User: The target is a bacterial Dabb family protein, and the binder is an antibody Fv. Where do they meet?

Target sequence: MFIHNVYFWLAIGLDNEAIVAFEEGLESLCQSPPVKSGYYGTPADTHRDVVVNNYSYGMVLIFDDKAGQDAYQVGEVHQCFVAQHMSKWERVVVYDIQTQ

Starting Fv: VH: EVQLQQSGAEVVRSGASVKLSCTASGFPIRYALIHWVKQRPEKGLEWIGWIYGEKVKTYVPKFQGKATMTADTSSNTAYLQLSSLTSEDTAVYYCNADMVEGDVRFDYWGQGTLVTVSA VL: DIVMTQSQKFMSTSVGDRVSITCKASQNVQRLLAWYQQKPGQSPKLMIYSASNRYTGVPDRFTGSGSGTDFTLTISNMQSEDLADYFCQQYNTDPYTFGAGTKLELK

Reply: The site spans a helix carrying Q79 to S87, the following W89 and strand residues E90 to V92, and a loop around L14 and D15. The heavy chain covers the helix and reaches the strand, while the light chain meets the loop, S87 and E90. Antibody residues carry H: or L: and are numbered sequentially along each chain; unprefixed residues are the target's. All structures and binding changes here come from computation, not from laboratory measurement.

User: What does H:D98F do to the starting design?

Reply: It gives a large predicted gain. In CDR-H3, the aspartate rests against M86; phenylalanine reaches both M86 and S87, and H:M99 and H:V100 also settle against M86. An aromatic ring probably suits the greasy methionine better than a carboxylate that prefers water. This mutant becomes the current lead.

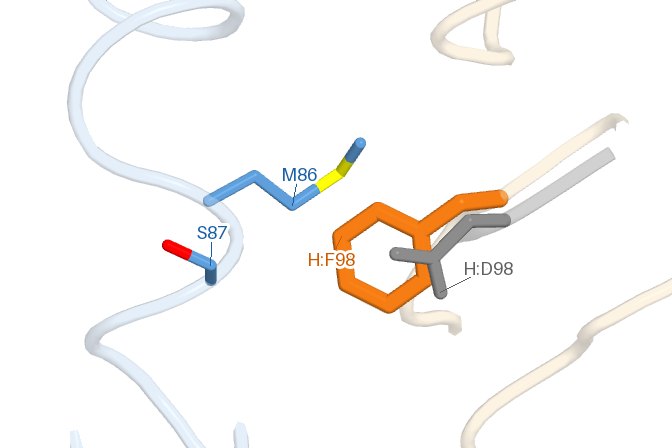
H:D98F beside M86 and S87, with the old side chain gray, the new one orange and target residues blue. Throughout, dashed lines are the polar contacts of just the one model drawn; the text goes by what most predictions agree on, which may be fewer bonds.

User: How about H:Y52I+H:D103Y+L:R31F?

Reply: Predicted binding is weaker. H:Y52 spans Q79, V82 and A83, whereas isoleucine misses A83, and H:M99 leaves M86. H:Y103 stays against R91, L:F31 trades a faint touch on I12 for G13, and H:V56 picks up E76. Thinner coverage of the central helix may be the cost, though no mutation is isolated.

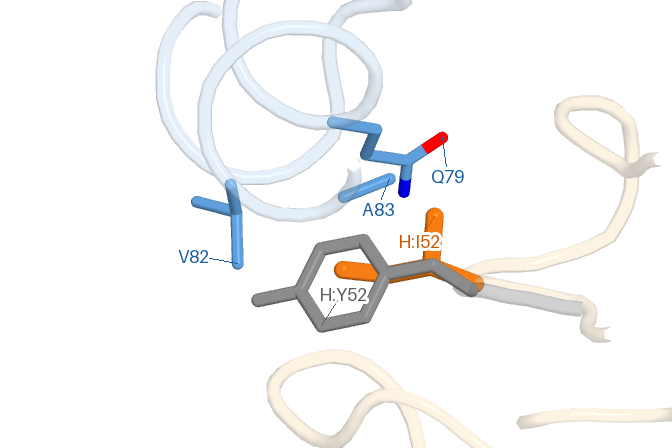
H:Y52I with target residues Q79, V82 and A83.

User: And H:W50R+H:F98M+L:Y91S?

Reply: Computed binding goes down. H:R50 only grazes A83, where tryptophan sat firmly. H:M98 keeps M86 but loses S87, which L:S91 also hardly reaches, and H:M99 and H:V100 come away from M86. Removing these aromatic rings together plausibly strips the helix of its close-fitting cover.

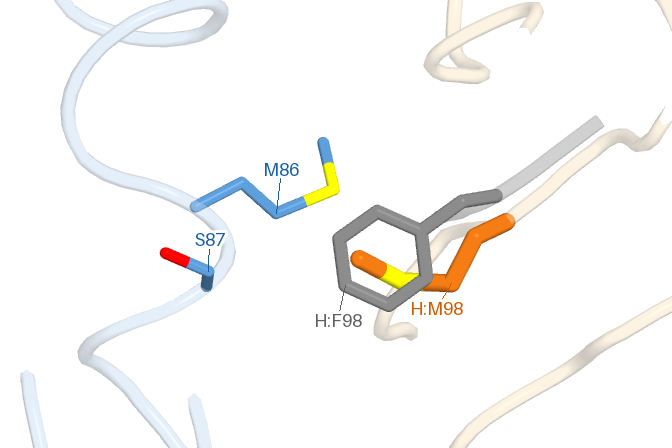
H:F98M with target residues M86 and S87.

User: What happens with H:G102P+H:R105E+L:Y91W?

Reply: The result is a large predicted loss. The mutant cannot be placed reliably on the target, so its contacts are unknown. In the current lead, H:G102 hydrogen-bonds backbone to backbone with V92, L:Y91 lies against S87, and H:R105 brushes it. Proline lacks an amide hydrogen and restricts the backbone, so it could disrupt the V92 pairing, but the charge reversal or the bulkier ring could also matter.

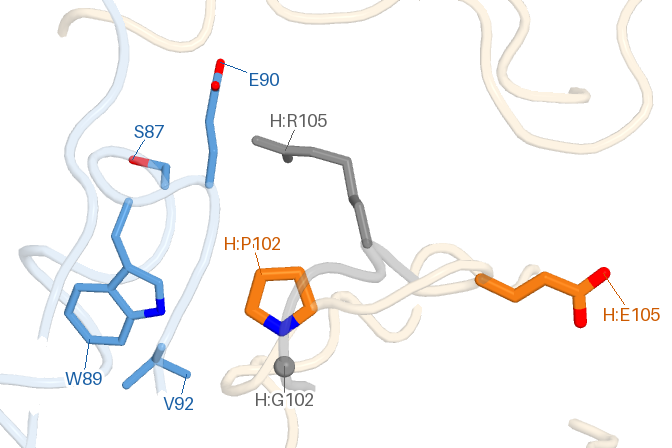
H:G102P and H:R105E laid onto the earlier design's pose, with S87, W89, E90 and V92.

User: What about H:G53A+H:T58S+H:V104R?

Reply: Predicted binding is stronger, and all three mutations enter the current lead. The contacts do not explain it. H:53 just skims Q79 as either residue, and H:58 and H:104 make no lasting target contact before or after. L:Q30 even loses its hydrogen bond to the D15 backbone. An effect on loop shape is possible.

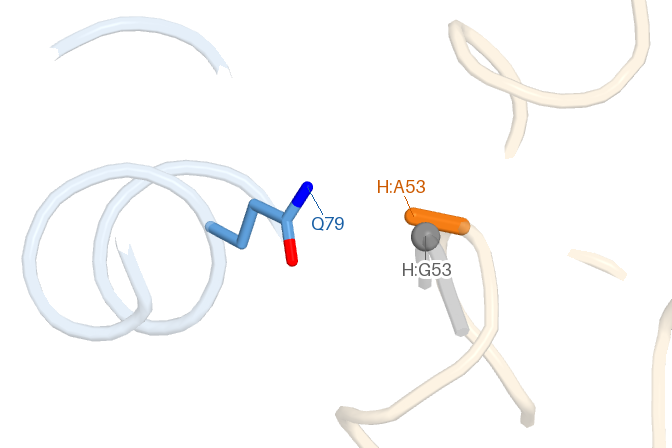
H:G53A near target residue Q79.

User: How does H:V56D fare?

Reply: It brings a predicted loss. This CDR-H2 valine leans on Q79 and C80, while aspartate shifts to C80 and A83. That puts a charge against nonpolar side chains with nothing to balance it, which probably costs more than the new contact returns. L:Q30 also switches its D15 hydrogen bond back to the backbone.

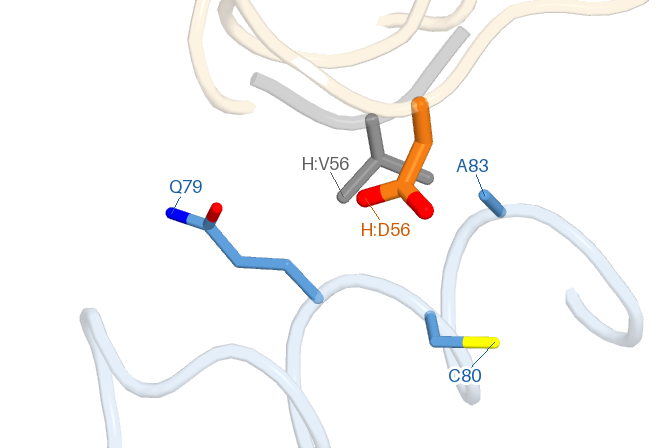
H:V56D with target residues Q79, C80 and A83.

User: And H:M99Q+L:Q30D?

Reply: Computed binding drops. H:Q99 still meets M86, but H:F98 loses M86 and S87, and H:Y52 loses A83. L:D30 touches L14 and bonds to the D15 backbone, yet brings its negative charge close to that aspartate's own. Repulsion and a loosened hold on the helix may both contribute, despite new hydrogen bonds from L:N28 to D15 and from H:R105 to the W89 backbone.

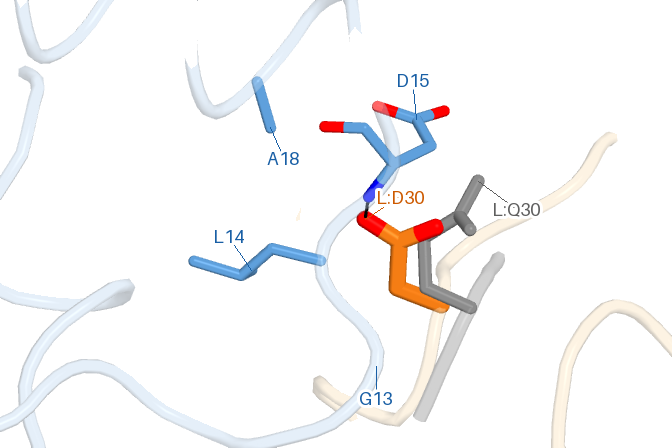
L:Q30D with target residues G13, L14, D15 and A18.

User: What does H:G102N do alone?

Reply: It weakens predicted binding. The backbone hydrogen bond with V92 survives, so the contacts offer no clear cause. Glycine may allow a backbone shape or a close approach to the strand that a side chain makes less comfortable.

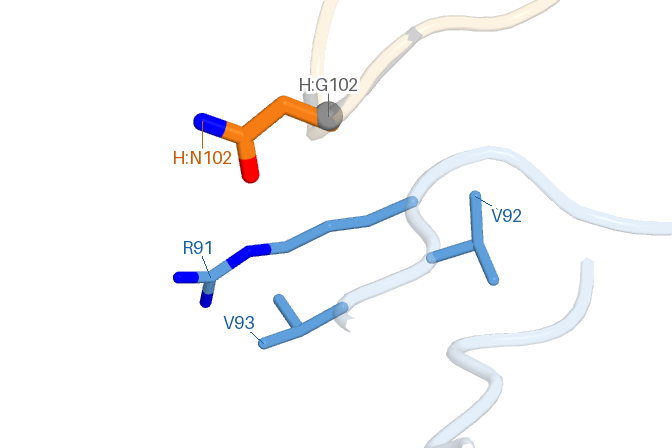
H:G102N with target residues R91, V92 and V93.

User: How about H:V100I+H:D103V?

Reply: This pair comes out as a predicted loss. H:V100 sits against M86 and W89, whereas the longer isoleucine meets W89 and E90, and H:M99 loses M86 too. H:V103 still touches R91, but without a negative charge to complement it. Either the drift from M86 or the missing charge could be responsible.

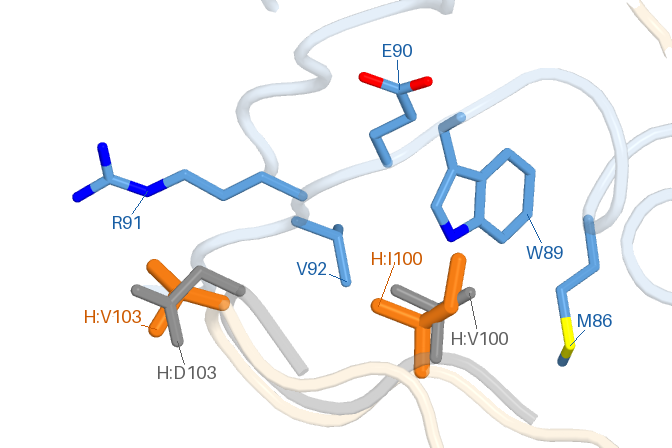
H:V100I and H:D103V with M86, W89, E90, R91 and V92.

User: What comes of H:G102D+L:S50A?

Reply: Predicted binding is weaker. H:D102 keeps the V92 backbone bond and adds a salt bridge with R91, while L:A50 lacks the hydroxyl that hydrogen-bonded to E90. The salt bridge apparently cannot make up for losing the glycine, the hydroxyl or both.

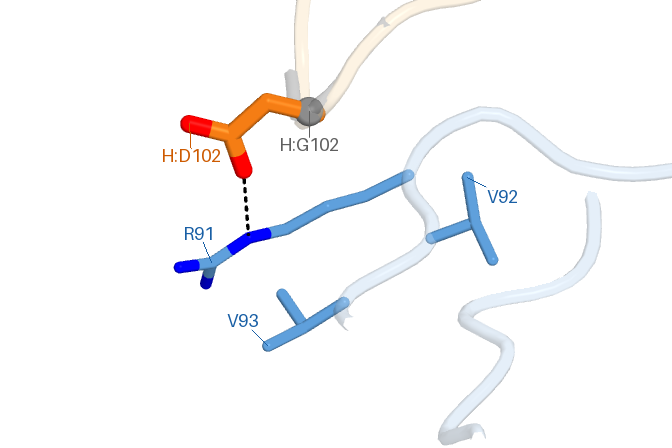
H:G102D with target residues R91, V92 and V93.

User: And H:V100T+L:R31L?

Reply: Computed binding falls. Threonine keeps valine's contacts with M86 and W89 and adds a hydrogen bond to W89. L:L31 keeps arginine's contact with I12 and adds G13, but L:Q30 loses its hydrogen bond to D15. Extra contacts need not help: a hydroxyl may be poorly suited to the nonpolar M86 and W89, although the pair leaves the cause open.

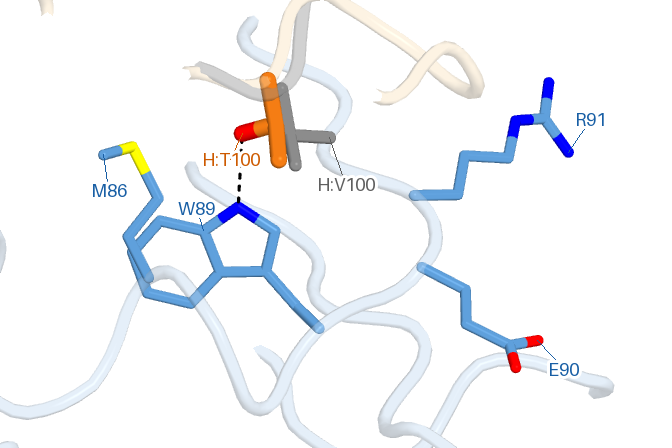
H:V100T with target residues M86, W89, E90 and R91.

User: What is the effect of L:L32V?

Reply: It is a predicted loss. The CDR-L1 leucine rests on the target's L14, and valine, one carbon shorter, has no consistent contact with the target. This hydrophobic pairing seems to need leucine's reach.

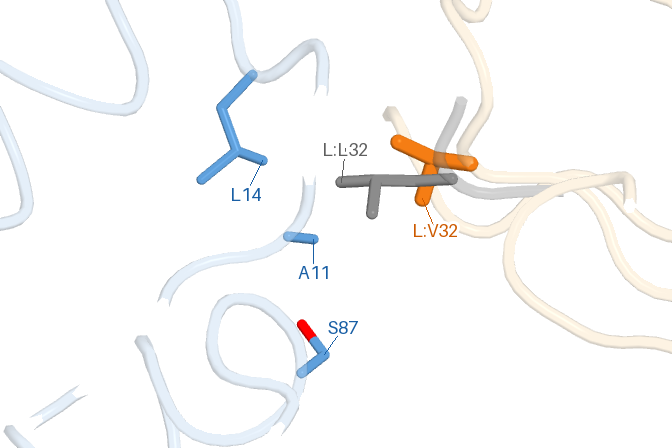
L:L32V with target residues A11, L14 and S87.

User: How does H:D103M+L:Y91G do?

Reply: Computed binding goes down sharply. Methionine stays against R91 but lacks aspartate's charge, and glycine gives up the contact that L:Y91 makes with S87. Deleting a whole ring probably leaves a gap beside the helix, though its share of the loss is not isolated.

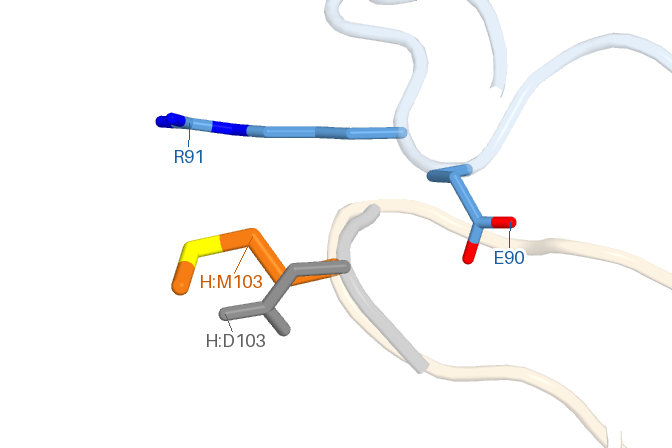
H:D103M with target residues E90 and R91.

User: What about H:F98W+H:G102L?

Reply: Predicted binding is much weaker. Tryptophan still meets M86 and S87, leucine retains the V92 backbone bond, and H:V100 gains E90, so the contacts do not account for so large a drop. Added bulk at both positions may strain CDR-H3, in keeping with the other replacements of H:G102.

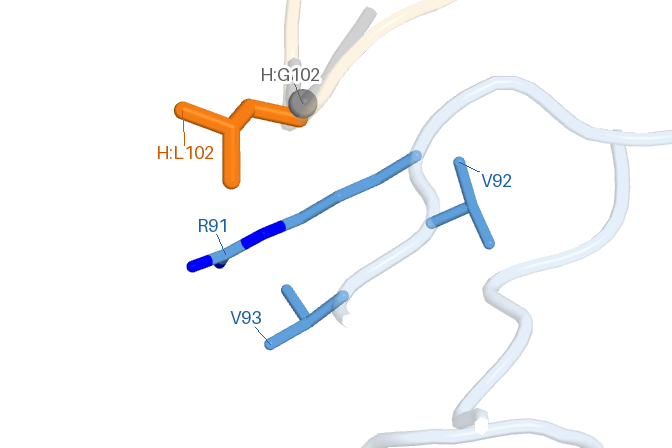
H:G102L with target residues R91, V92 and V93.

User: And H:D103R by itself?

Reply: It lowers computed binding. Arginine lies against R91 as aspartate did, but now places positive charge beside positive charge. Repulsion is a likely contributor, and the earlier mutants with neutral residues here also fit a preference for an acid.

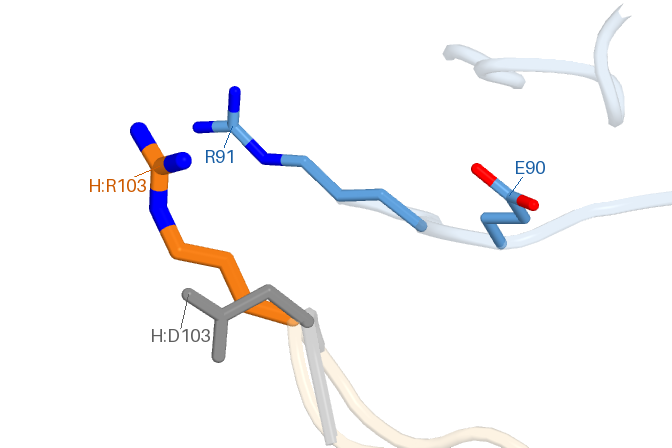
H:D103R with target residues E90 and R91.

User: What does H:G102S+H:D103N give?

Reply: It gives a predicted loss. The V92 backbone bond and the R91 contact both persist, and H:V100 adds E90. Serine is small and asparagine nearly matches aspartate's shape, so the result suggests that glycine's freedom, the negative charge or both matter here.

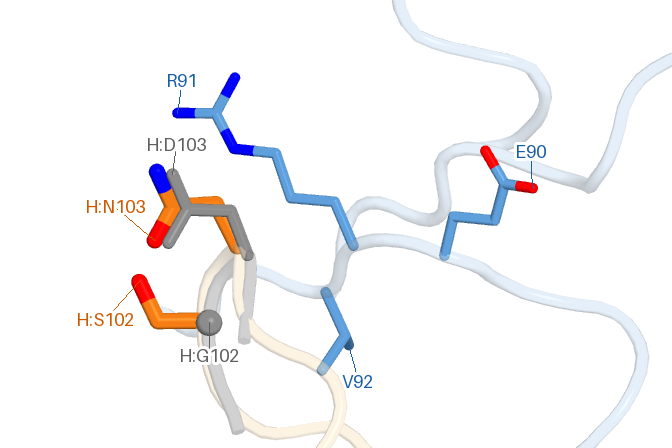
H:G102S and H:D103N with E90, R91 and V92.

User: How about L:Q30N+L:Y96R?

Reply: Computed binding goes up, and this mutant becomes the current lead. Glutamine touches and hydrogen-bonds to D15; the shorter asparagine bonds to the D15 backbone and also nestles against L14. These are the contacts aspartate made here, without the like charge. L:96 only brushes S87 as either residue, and H:L33 loses M86. A better fit to the loop is plausible, but the gain belongs to the pair.

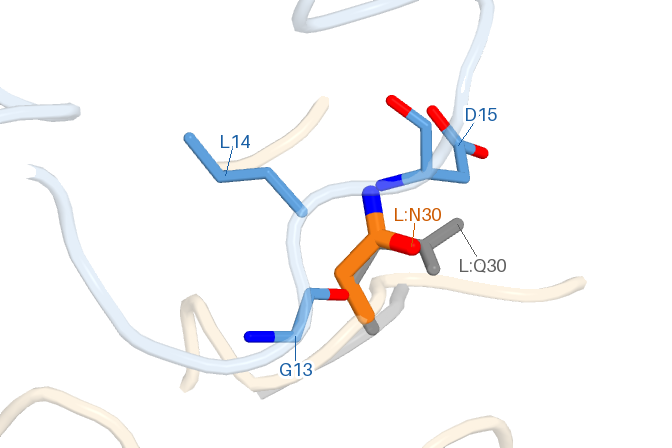
L:Q30N with target residues G13, L14 and D15.

User: Which design is best overall?

Reply: The one carrying H:G53A+H:T58S+H:D98F+H:V104R+L:Q30N+L:Y96R. Its modelled interface is confident, and its predicted binding is much stronger than that of the starting design.

Final Fv: VH: EVQLQQSGAEVVRSGASVKLSCTASGFPIRYALIHWVKQRPEKGLEWIGWIYAEKVKSYVPKFQGKATMTADTSSNTAYLQLSSLTSEDTAVYYCNAFMVEGDRRFDYWGQGTLVTVSA VL: DIVMTQSQKFMSTSVGDRVSITCKASQNVNRLLAWYQQKPGQSPKLMIYSASNRYTGVPDRFTGSGSGTDFTLTISNMQSEDLADYFCQQYNTDPRTFGAGTKLELK

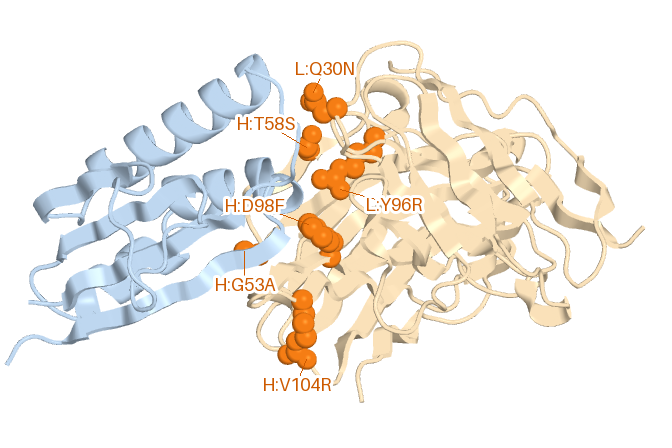
The whole final complex, with the target pale blue, the binder pale orange and side chains that differ from the start as orange spheres.

User: So what does this target want from a binder?

Reply: The predictions favor a snug, largely nonpolar cover for the helix. The clearest gain is phenylalanine at H:98 against M86 and S87, supported by H:M99 and H:V100. H:V56 suits Q79 and C80. The aromatics H:W50, H:Y52 and L:Y91 look worth keeping, although they change only in combinations.

Along the strand, the predictions favor glycine at H:102 pairing with the V92 backbone and aspartate at H:103 beside R91, with L:S50 and L:N53 hydrogen-bonding to E90. At the loop, they favor a hydrophobic residue long enough to reach L14 from L:32, and probably a short neutral amide at L:30 for D15, which L:N28 also bonds.

They disfavor like charges near R91 or D15, an acid at H:56, added side chains at H:102, and trimming the residues that reach S87 or L14. A new hydrogen bond or salt bridge is no guarantee of stronger predicted binding when it comes at the expense of that fit.